# A minibinder on the helix and strand edge of a TonB C-terminal domain

The binder covers a long helix of the target and the exposed edge of a neighbouring sheet, a surface of hydrophobic patches bordered by charged side chains. The target is a TonB C-terminal domain-containing protein from unclassified Flavobacteriaceae.

Target sequence: MTCFFSCKYFTKQKIDTTRLDSISFTSVDKYPSFKVCDSVFEKNEKRDCFRMTIHREITRSLATYEIKVKKEIDEVIQVVITINSDKNIVLTSIEASQDIYREIPDIEIIIKKAIADLPEVFPAIKKSIPVTSEYMLPIRIKLKNQTPK

Starting binder: NLKELFEEMVEIADSDEPIDVEKYLKLLDEFTKEYYKKKRSEKGLSKEDEEVLSKFFNMIFVLKVKLN

The 68-residue binder lays its second and third helices against the target's helix, while its C-terminal strand pairs with target backbone around Arg140 and Val69. All structures and binding outcomes here come from computation, and none from measurement. Each trial applies one or more swaps to the working design, the best so far, and is compared with it.

## Ile19Glu + Ile60Trp

Both swaps fall in binder loops. Ile19 rests on target Lys144, while Ile60 touches target Ile58, Pro138 and Ile139 and hydrogen-bonds to Pro138 through its backbone.

On the matter of this pair, predicted binding is essentially unaffected. Glu19 finds no lasting partner, and Trp60 lies against target Val76, Pro138 and Arg140 without the backbone bond. Gains and losses may cancel. Neither swap is kept.

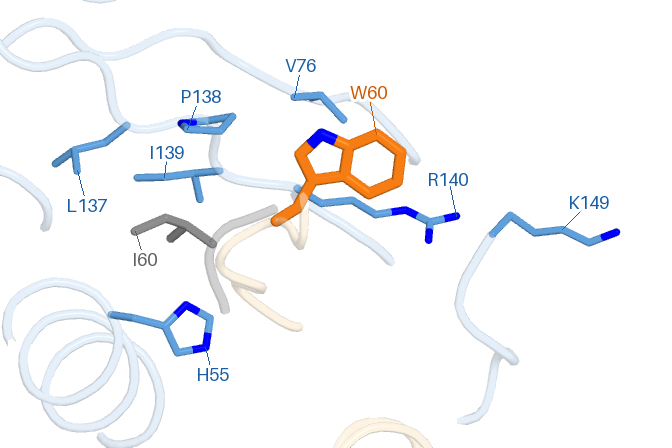
Ile60Trp near target Val76, Pro138 and Arg140, with the old side chain gray, the new one orange and target residues blue. The close-ups each come from a single predicted structure, whose polar contacts are dashed; the text counts only contacts that most of the models share.

## Tyr24Gln + Asn58Met

Binder Tyr24, in the second helix, hydrogen-bonds to target His55 and leans on Thr59. Asn58, in the third, only grazes target Pro138.

Modelled affinity after these swaps is reduced, and both are dropped. Gln24 loses the hydrogen bond and scarcely reaches Thr59, while Met58 meets target Phe10. Losing the tyrosine is a plausible cause, though neither swap is tested alone.

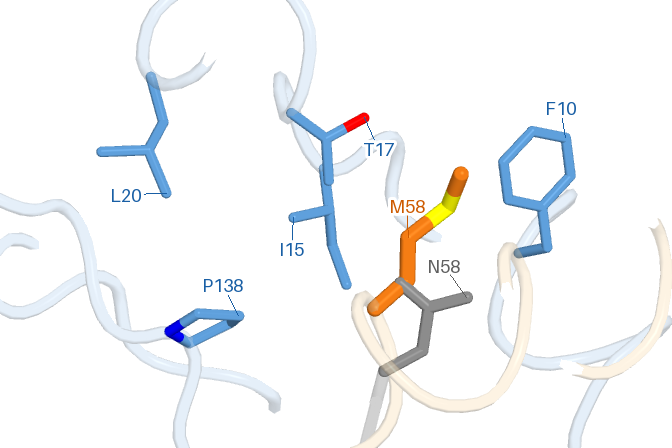
Asn58Met with target Phe10, Leu20 and Pro138.

## Phe31Asp + Leu63Phe

Binder Phe31, in the second helix, covers target Met52. On the binder strand, Leu63 sits among target Leu62, Ile67 and Ile141 and pairs its backbone with Arg140.

With both in place, predicted binding falls steeply, and the pair is discarded. No reliable bound arrangement emerges, so new contacts cannot be read. A charge against methionine or a ring crowding the strand could each be responsible.

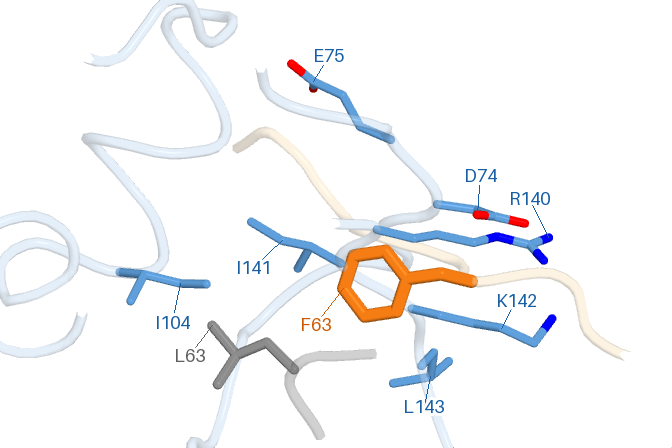
Leu63Phe near target Arg140, Ile141 and Leu143, with the variant laid onto the earlier design's pose.

## Asp14Glu + Pro18Asp

Binder Asp14, in the first helix, forms a salt bridge with target Arg140. Pro18, in the following loop, has no persistent target contact.

Under these swaps, computed affinity moves upward. Glu14 keeps the bridge, and Asp18 adds another to target Lys144. Acidic groups seem to suit this basic strand, although the credit cannot be divided. Both enter the working design.

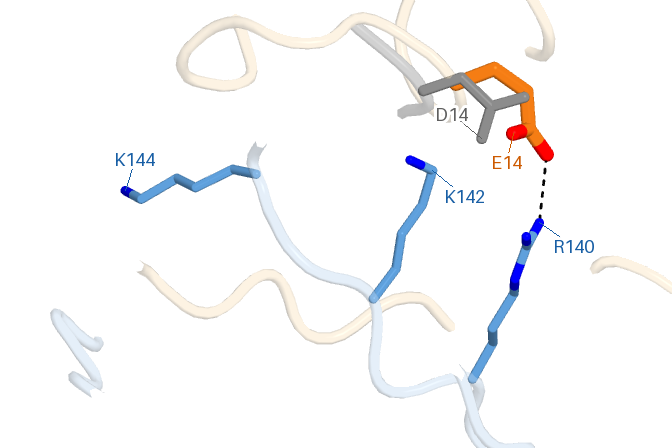
Asp14Glu with target Arg140, Lys142 and Lys144.

## Asp18Ser

The binder's new loop residue Asp18 pairs its charge with target Lys144.

As for the serine, predicted binding is unaffected. Ser18 hydrogen-bonds to the same lysine, suggesting that a neutral polar partner serves about as well. Asp18 stays.

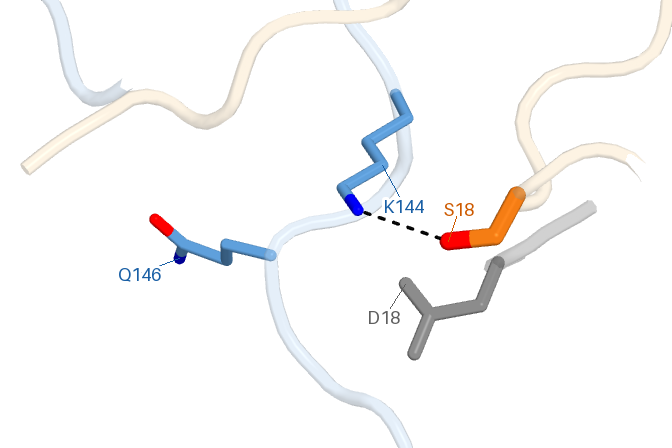
Asp18Ser with target Lys144 and Gln146.

## Ile60Pro

In the working design, binder Ile60 lies just before the strand and touches only target Pro138.

Expected affinity after Ile60Pro is improved, and the swap is carried forward. Pro60 nestles against target Pro138, Ile139 and Arg140. Since the much larger tryptophan brought no net gain in its paired trial, the benefit probably comes from compact fit and a restrained backbone leading into the strand.

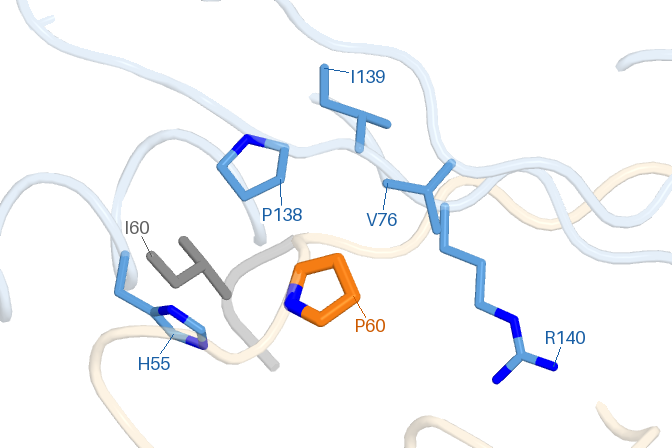
Ile60Pro with target Pro138, Ile139 and Arg140.

## Tyr36Phe

Binder Tyr36, late in the second helix, rests against target Val40 and Glu45.

With phenylalanine in place, modelled binding stays level. The ring keeps both contacts and adds target Cys49, so the hydroxyl appears dispensable. The working design retains Tyr36.

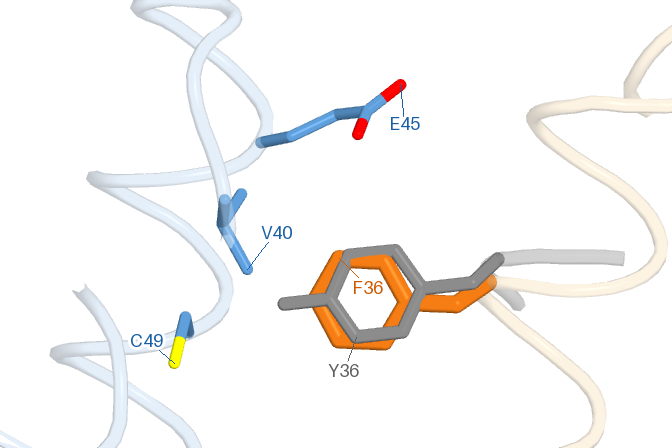
Tyr36Phe with target Val40, Glu45 and Cys49.

## Arg40Lys

One helical turn further on, binder Arg40 makes a salt bridge with target Glu45.

Under Arg40Lys, predicted affinity hardly moves. Lys40 holds no steady contact, which suggests that this peripheral bridge is worth little, as is common where water competes for charges. Arg40 remains.

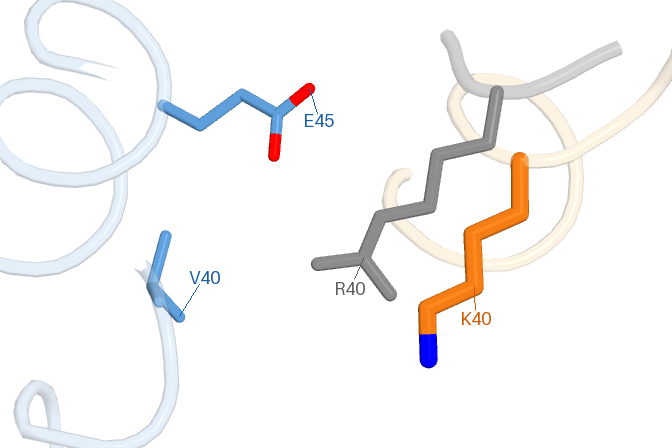
Arg40Lys with target Val40 and Glu45.

## Leu28Phe

Binder Leu28, midway along the second helix, fits against target His55 and Arg56.

When it comes to Leu28Phe, computed binding suffers. Phe28 additionally reaches target Met52, but binder Phe31 loses that residue, and binder Tyr24 and Phe56 stop packing against target His55. The larger ring seems to displace well-fitted neighbours, and leucine is retained.

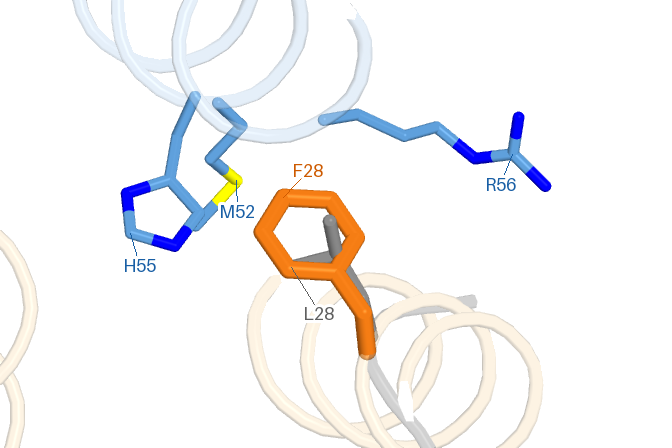
Leu28Phe with target Met52, His55 and Arg56.

## Glu17Arg

Binder Glu17, in the first loop, only brushes target Lys144.

Predicted affinity after this charge reversal is unchanged. Arg17 is just as loosely engaged, probably leaving either charge mostly in solvent. The swap is not adopted.

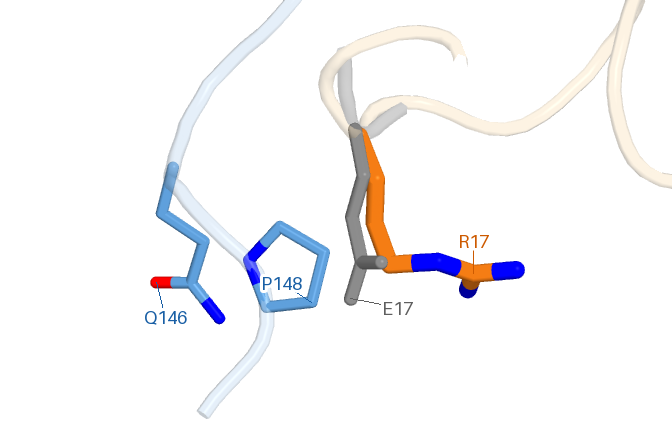
Glu17Arg with target Gln146 and Pro148.

## Asp18Lys + Leu53Arg

Binder Asp18 bridges to target Lys144, though it also lies near the like-charged target Glu66. Leu53, in the binder's third helix, makes glancing contact with target Met52.

With these two in place, modelled binding falls. Lys18 loses the bridge, and Arg53 gains one to target Asp48 but sits close to target Arg47 and Arg51. Either added positive charge may be unwelcome among basic neighbours. Both are set aside.

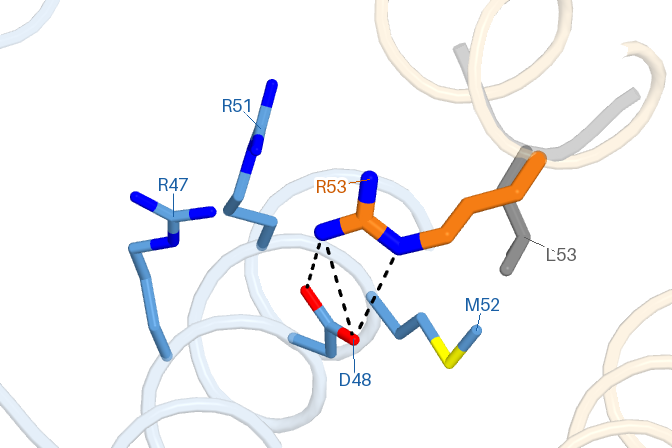
Leu53Arg with target Arg47, Asp48, Arg51 and Met52.

## Val65Trp

On the binder strand, Val65 is enclosed by target Ile67, Val69, Ile141 and Leu143, and its backbone bonds to Lys142 and Lys144.

Under Val65Trp, expected affinity moves sharply downward. Trp65 reaches target Ile104 and hydrogen-bonds to the backbone of Leu62, but both strand-pairing bonds disappear and binder Leu63 loses target Ile67. The indole apparently wedges the strands apart. Valine stays.

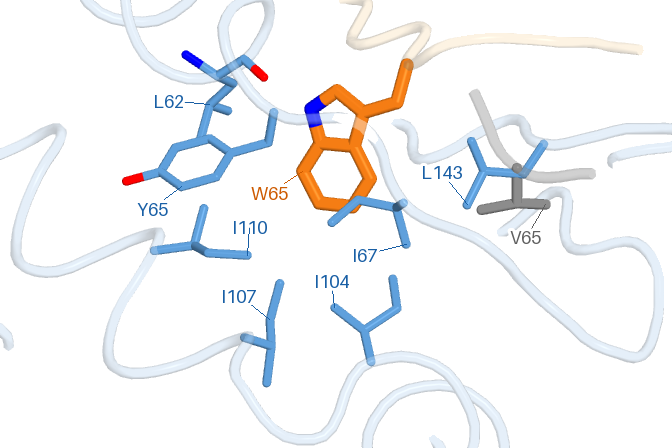
Val65Trp among target Leu62, Ile67, Ile104 and Leu143, with the old binder laid onto the new pose.

## Asp29His

Binder Asp29, in the second helix, forms a salt bridge with target Arg56.

On the matter of Asp29His, predicted binding is unaffected. His29 has no regular partner, so the bridge seems to contribute little. The working design keeps aspartate.

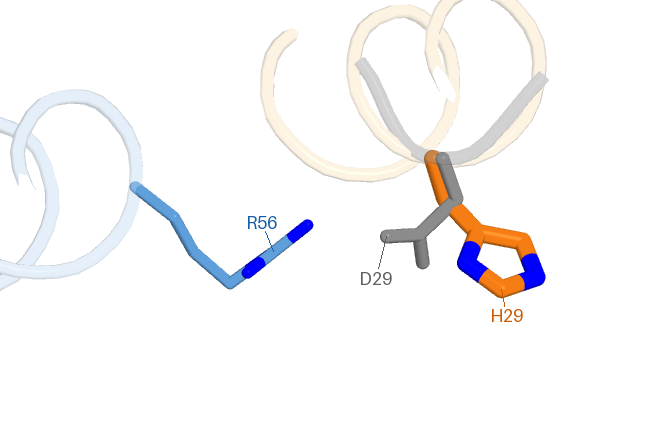
Asp29His with target Arg56.

## Thr32Met + Val65Trp

Binder Thr32, in the second helix, touches target Met52, while Val65 occupies its hydrophobic pocket beside the paired strands.

Computed affinity after the combination is greatly reduced. Met32 still touches Met52, but Trp65 again loses its strand pairing, and the binder shifts on the target. Tryptophan alone already causes a large predicted loss, so little can be concluded about methionine. Neither is kept.

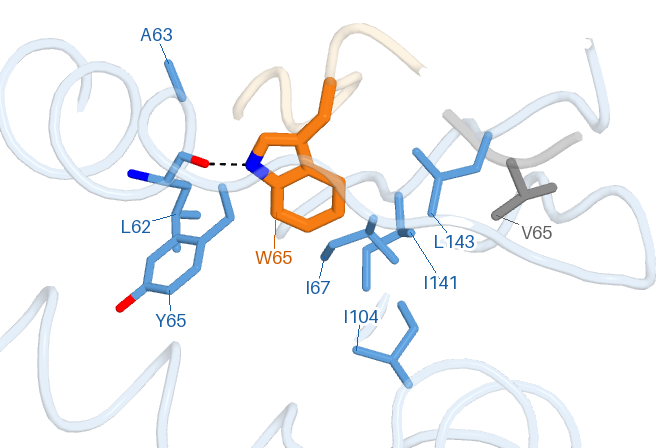
Val65Trp among target Leu62, Ile67 and Leu143, with the old binder laid onto the new pose.

## Asp16Trp

Binder Asp16, in the first loop, lies against target Asn145 and shares a backbone hydrogen bond with it.

With Asp16Trp in place, predicted binding falls a long way. Trp16 spreads over target Glu72, Ile73, Asp74, Lys142, Leu143 and Lys144, yet the Asn145 bond goes and binder Val65 loses target Val69. The bulky ring probably disturbs the seating of loop and strand, while also removing an acid from a lysine-rich edge. It is rejected.

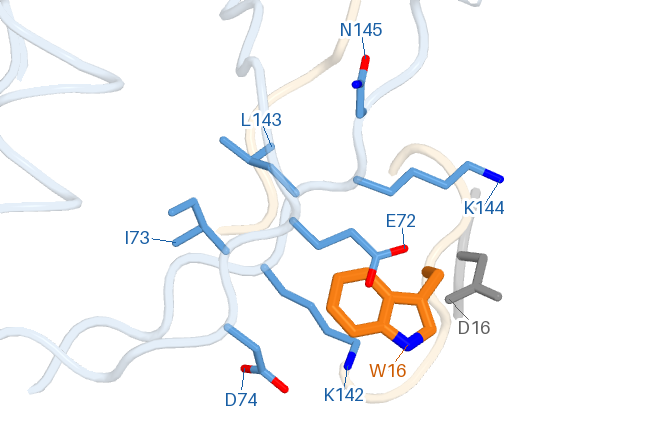
Asp16Trp with target Glu72, Asp74, Lys142, Lys144 and Asn145.

## Lys39Tyr + Leu67Phe

Binder Lys39, in the second helix, lies along target Glu45. Leu67, at the end of the binder strand, touches target Lys70 and Lys71.

Under this pair, modelled affinity moves downward, and both are dropped. The rings keep those contacts, with Tyr39 adding target Glu42 and Phe67 adding target Leu143 and Gln146. These contacts do not explain the loss, although removing a positive charge beside glutamates could contribute.

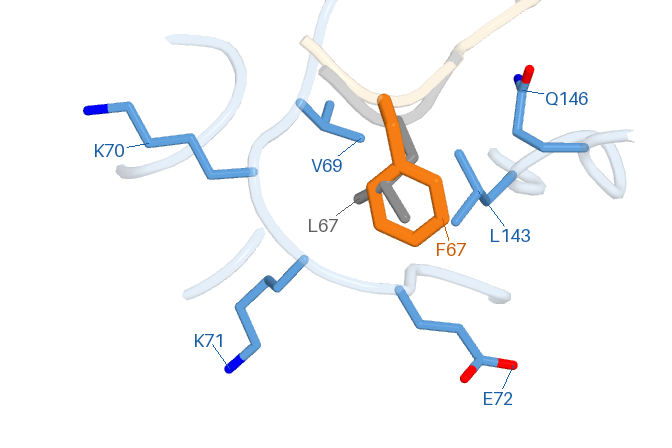
Leu67Phe with target Lys70, Lys71, Leu143 and Gln146.

## Ile19Phe

In the working design, binder loop residue Ile19 no longer has a consistent target contact.

As for Ile19Phe, predicted binding improves. Phe19 settles on Thr59 and Ala63 of the target helix, and binder Ser15 gains a backbone hydrogen bond to target Lys142. The ring likely covers a shallow patch that neither isoleucine nor the earlier glutamate engages. It joins the working design.

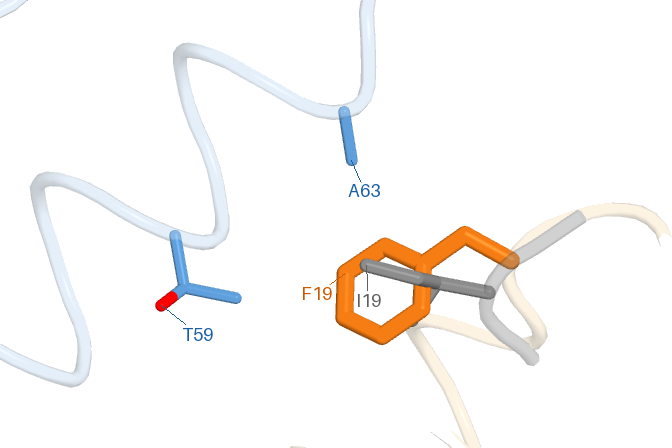
Ile19Phe with target Thr59 and Ala63.

## Asp29Glu

Binder Asp29 still pairs with target Arg56 from the second helix.

Expected affinity after lengthening the acid is unchanged. Glu29 fails to hold the bridge, and as with histidine, its absence seems to cost little. Asp29 stays.

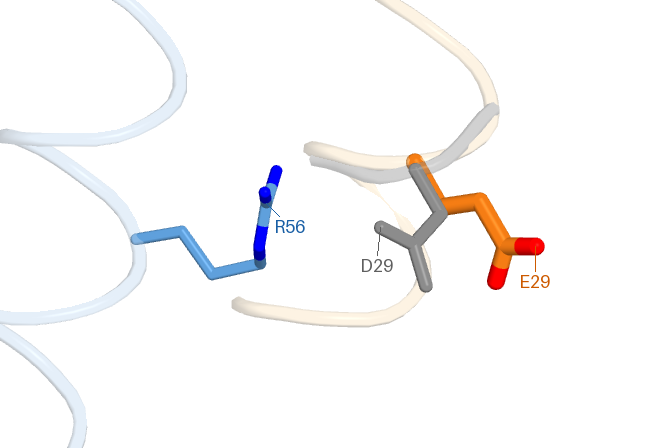
Asp29Glu with target Arg56.

## What this target wants from a binder

The best design carries Asp14Glu + Pro18Asp + Ile19Phe + Ile60Pro. It is predicted to bind far better than the starting binder, with a confidently modelled interface.

Final binder: NLKELFEEMVEIAESDEDFDVEKYLKLLDEFTKEYYKKKRSEKGLSKEDEEVLSKFFNMPFVLKVKLN

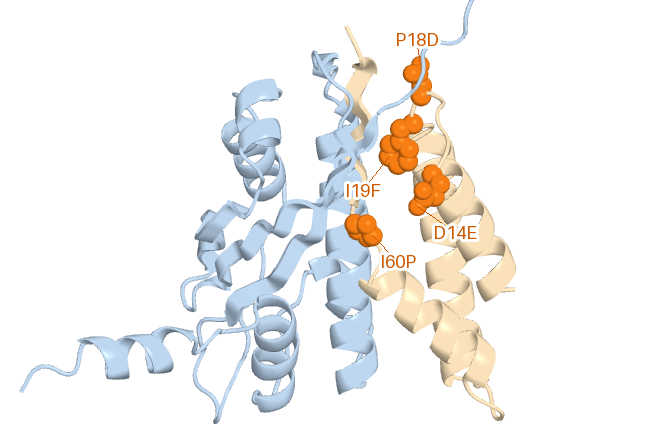
The whole final complex, with the target pale blue, the binder pale orange and side chains that differ from the start as orange spheres.

The predictions favor a closely paired strand with modest hydrophobic side chains. Binder Phe61, Leu63 and Val65 carry this part of the interface, bonding to the target backbone from Pro138 to Lys144. Position 65 suits valine far better than tryptophan, and proline suits the approach at position 60.

Along the target helix, the favored design sets binder Tyr24, Leu25, Leu28, Phe31, Tyr35 and Phe57 against the stretch from target Asp48 to Arg60. Leucine is preferred to phenylalanine at binder position 28, whereas phenylalanine at 19 covers otherwise underused surface. The evidence for keeping Tyr24, Phe31 and Leu63 comes only from paired swaps.

Facing target Arg140, Lys142 and Lys144, the predictions favor acids at binder positions 14 and 16 and aspartate or serine at 18. Binder positions 17, 29, 36 and 40 tolerate the swaps tried. They disfavor tryptophan at 16 or 65, adding positive charges at 18 and 53 together, and bulk that gains contacts at the expense of backbone pairing or neighbouring side chains.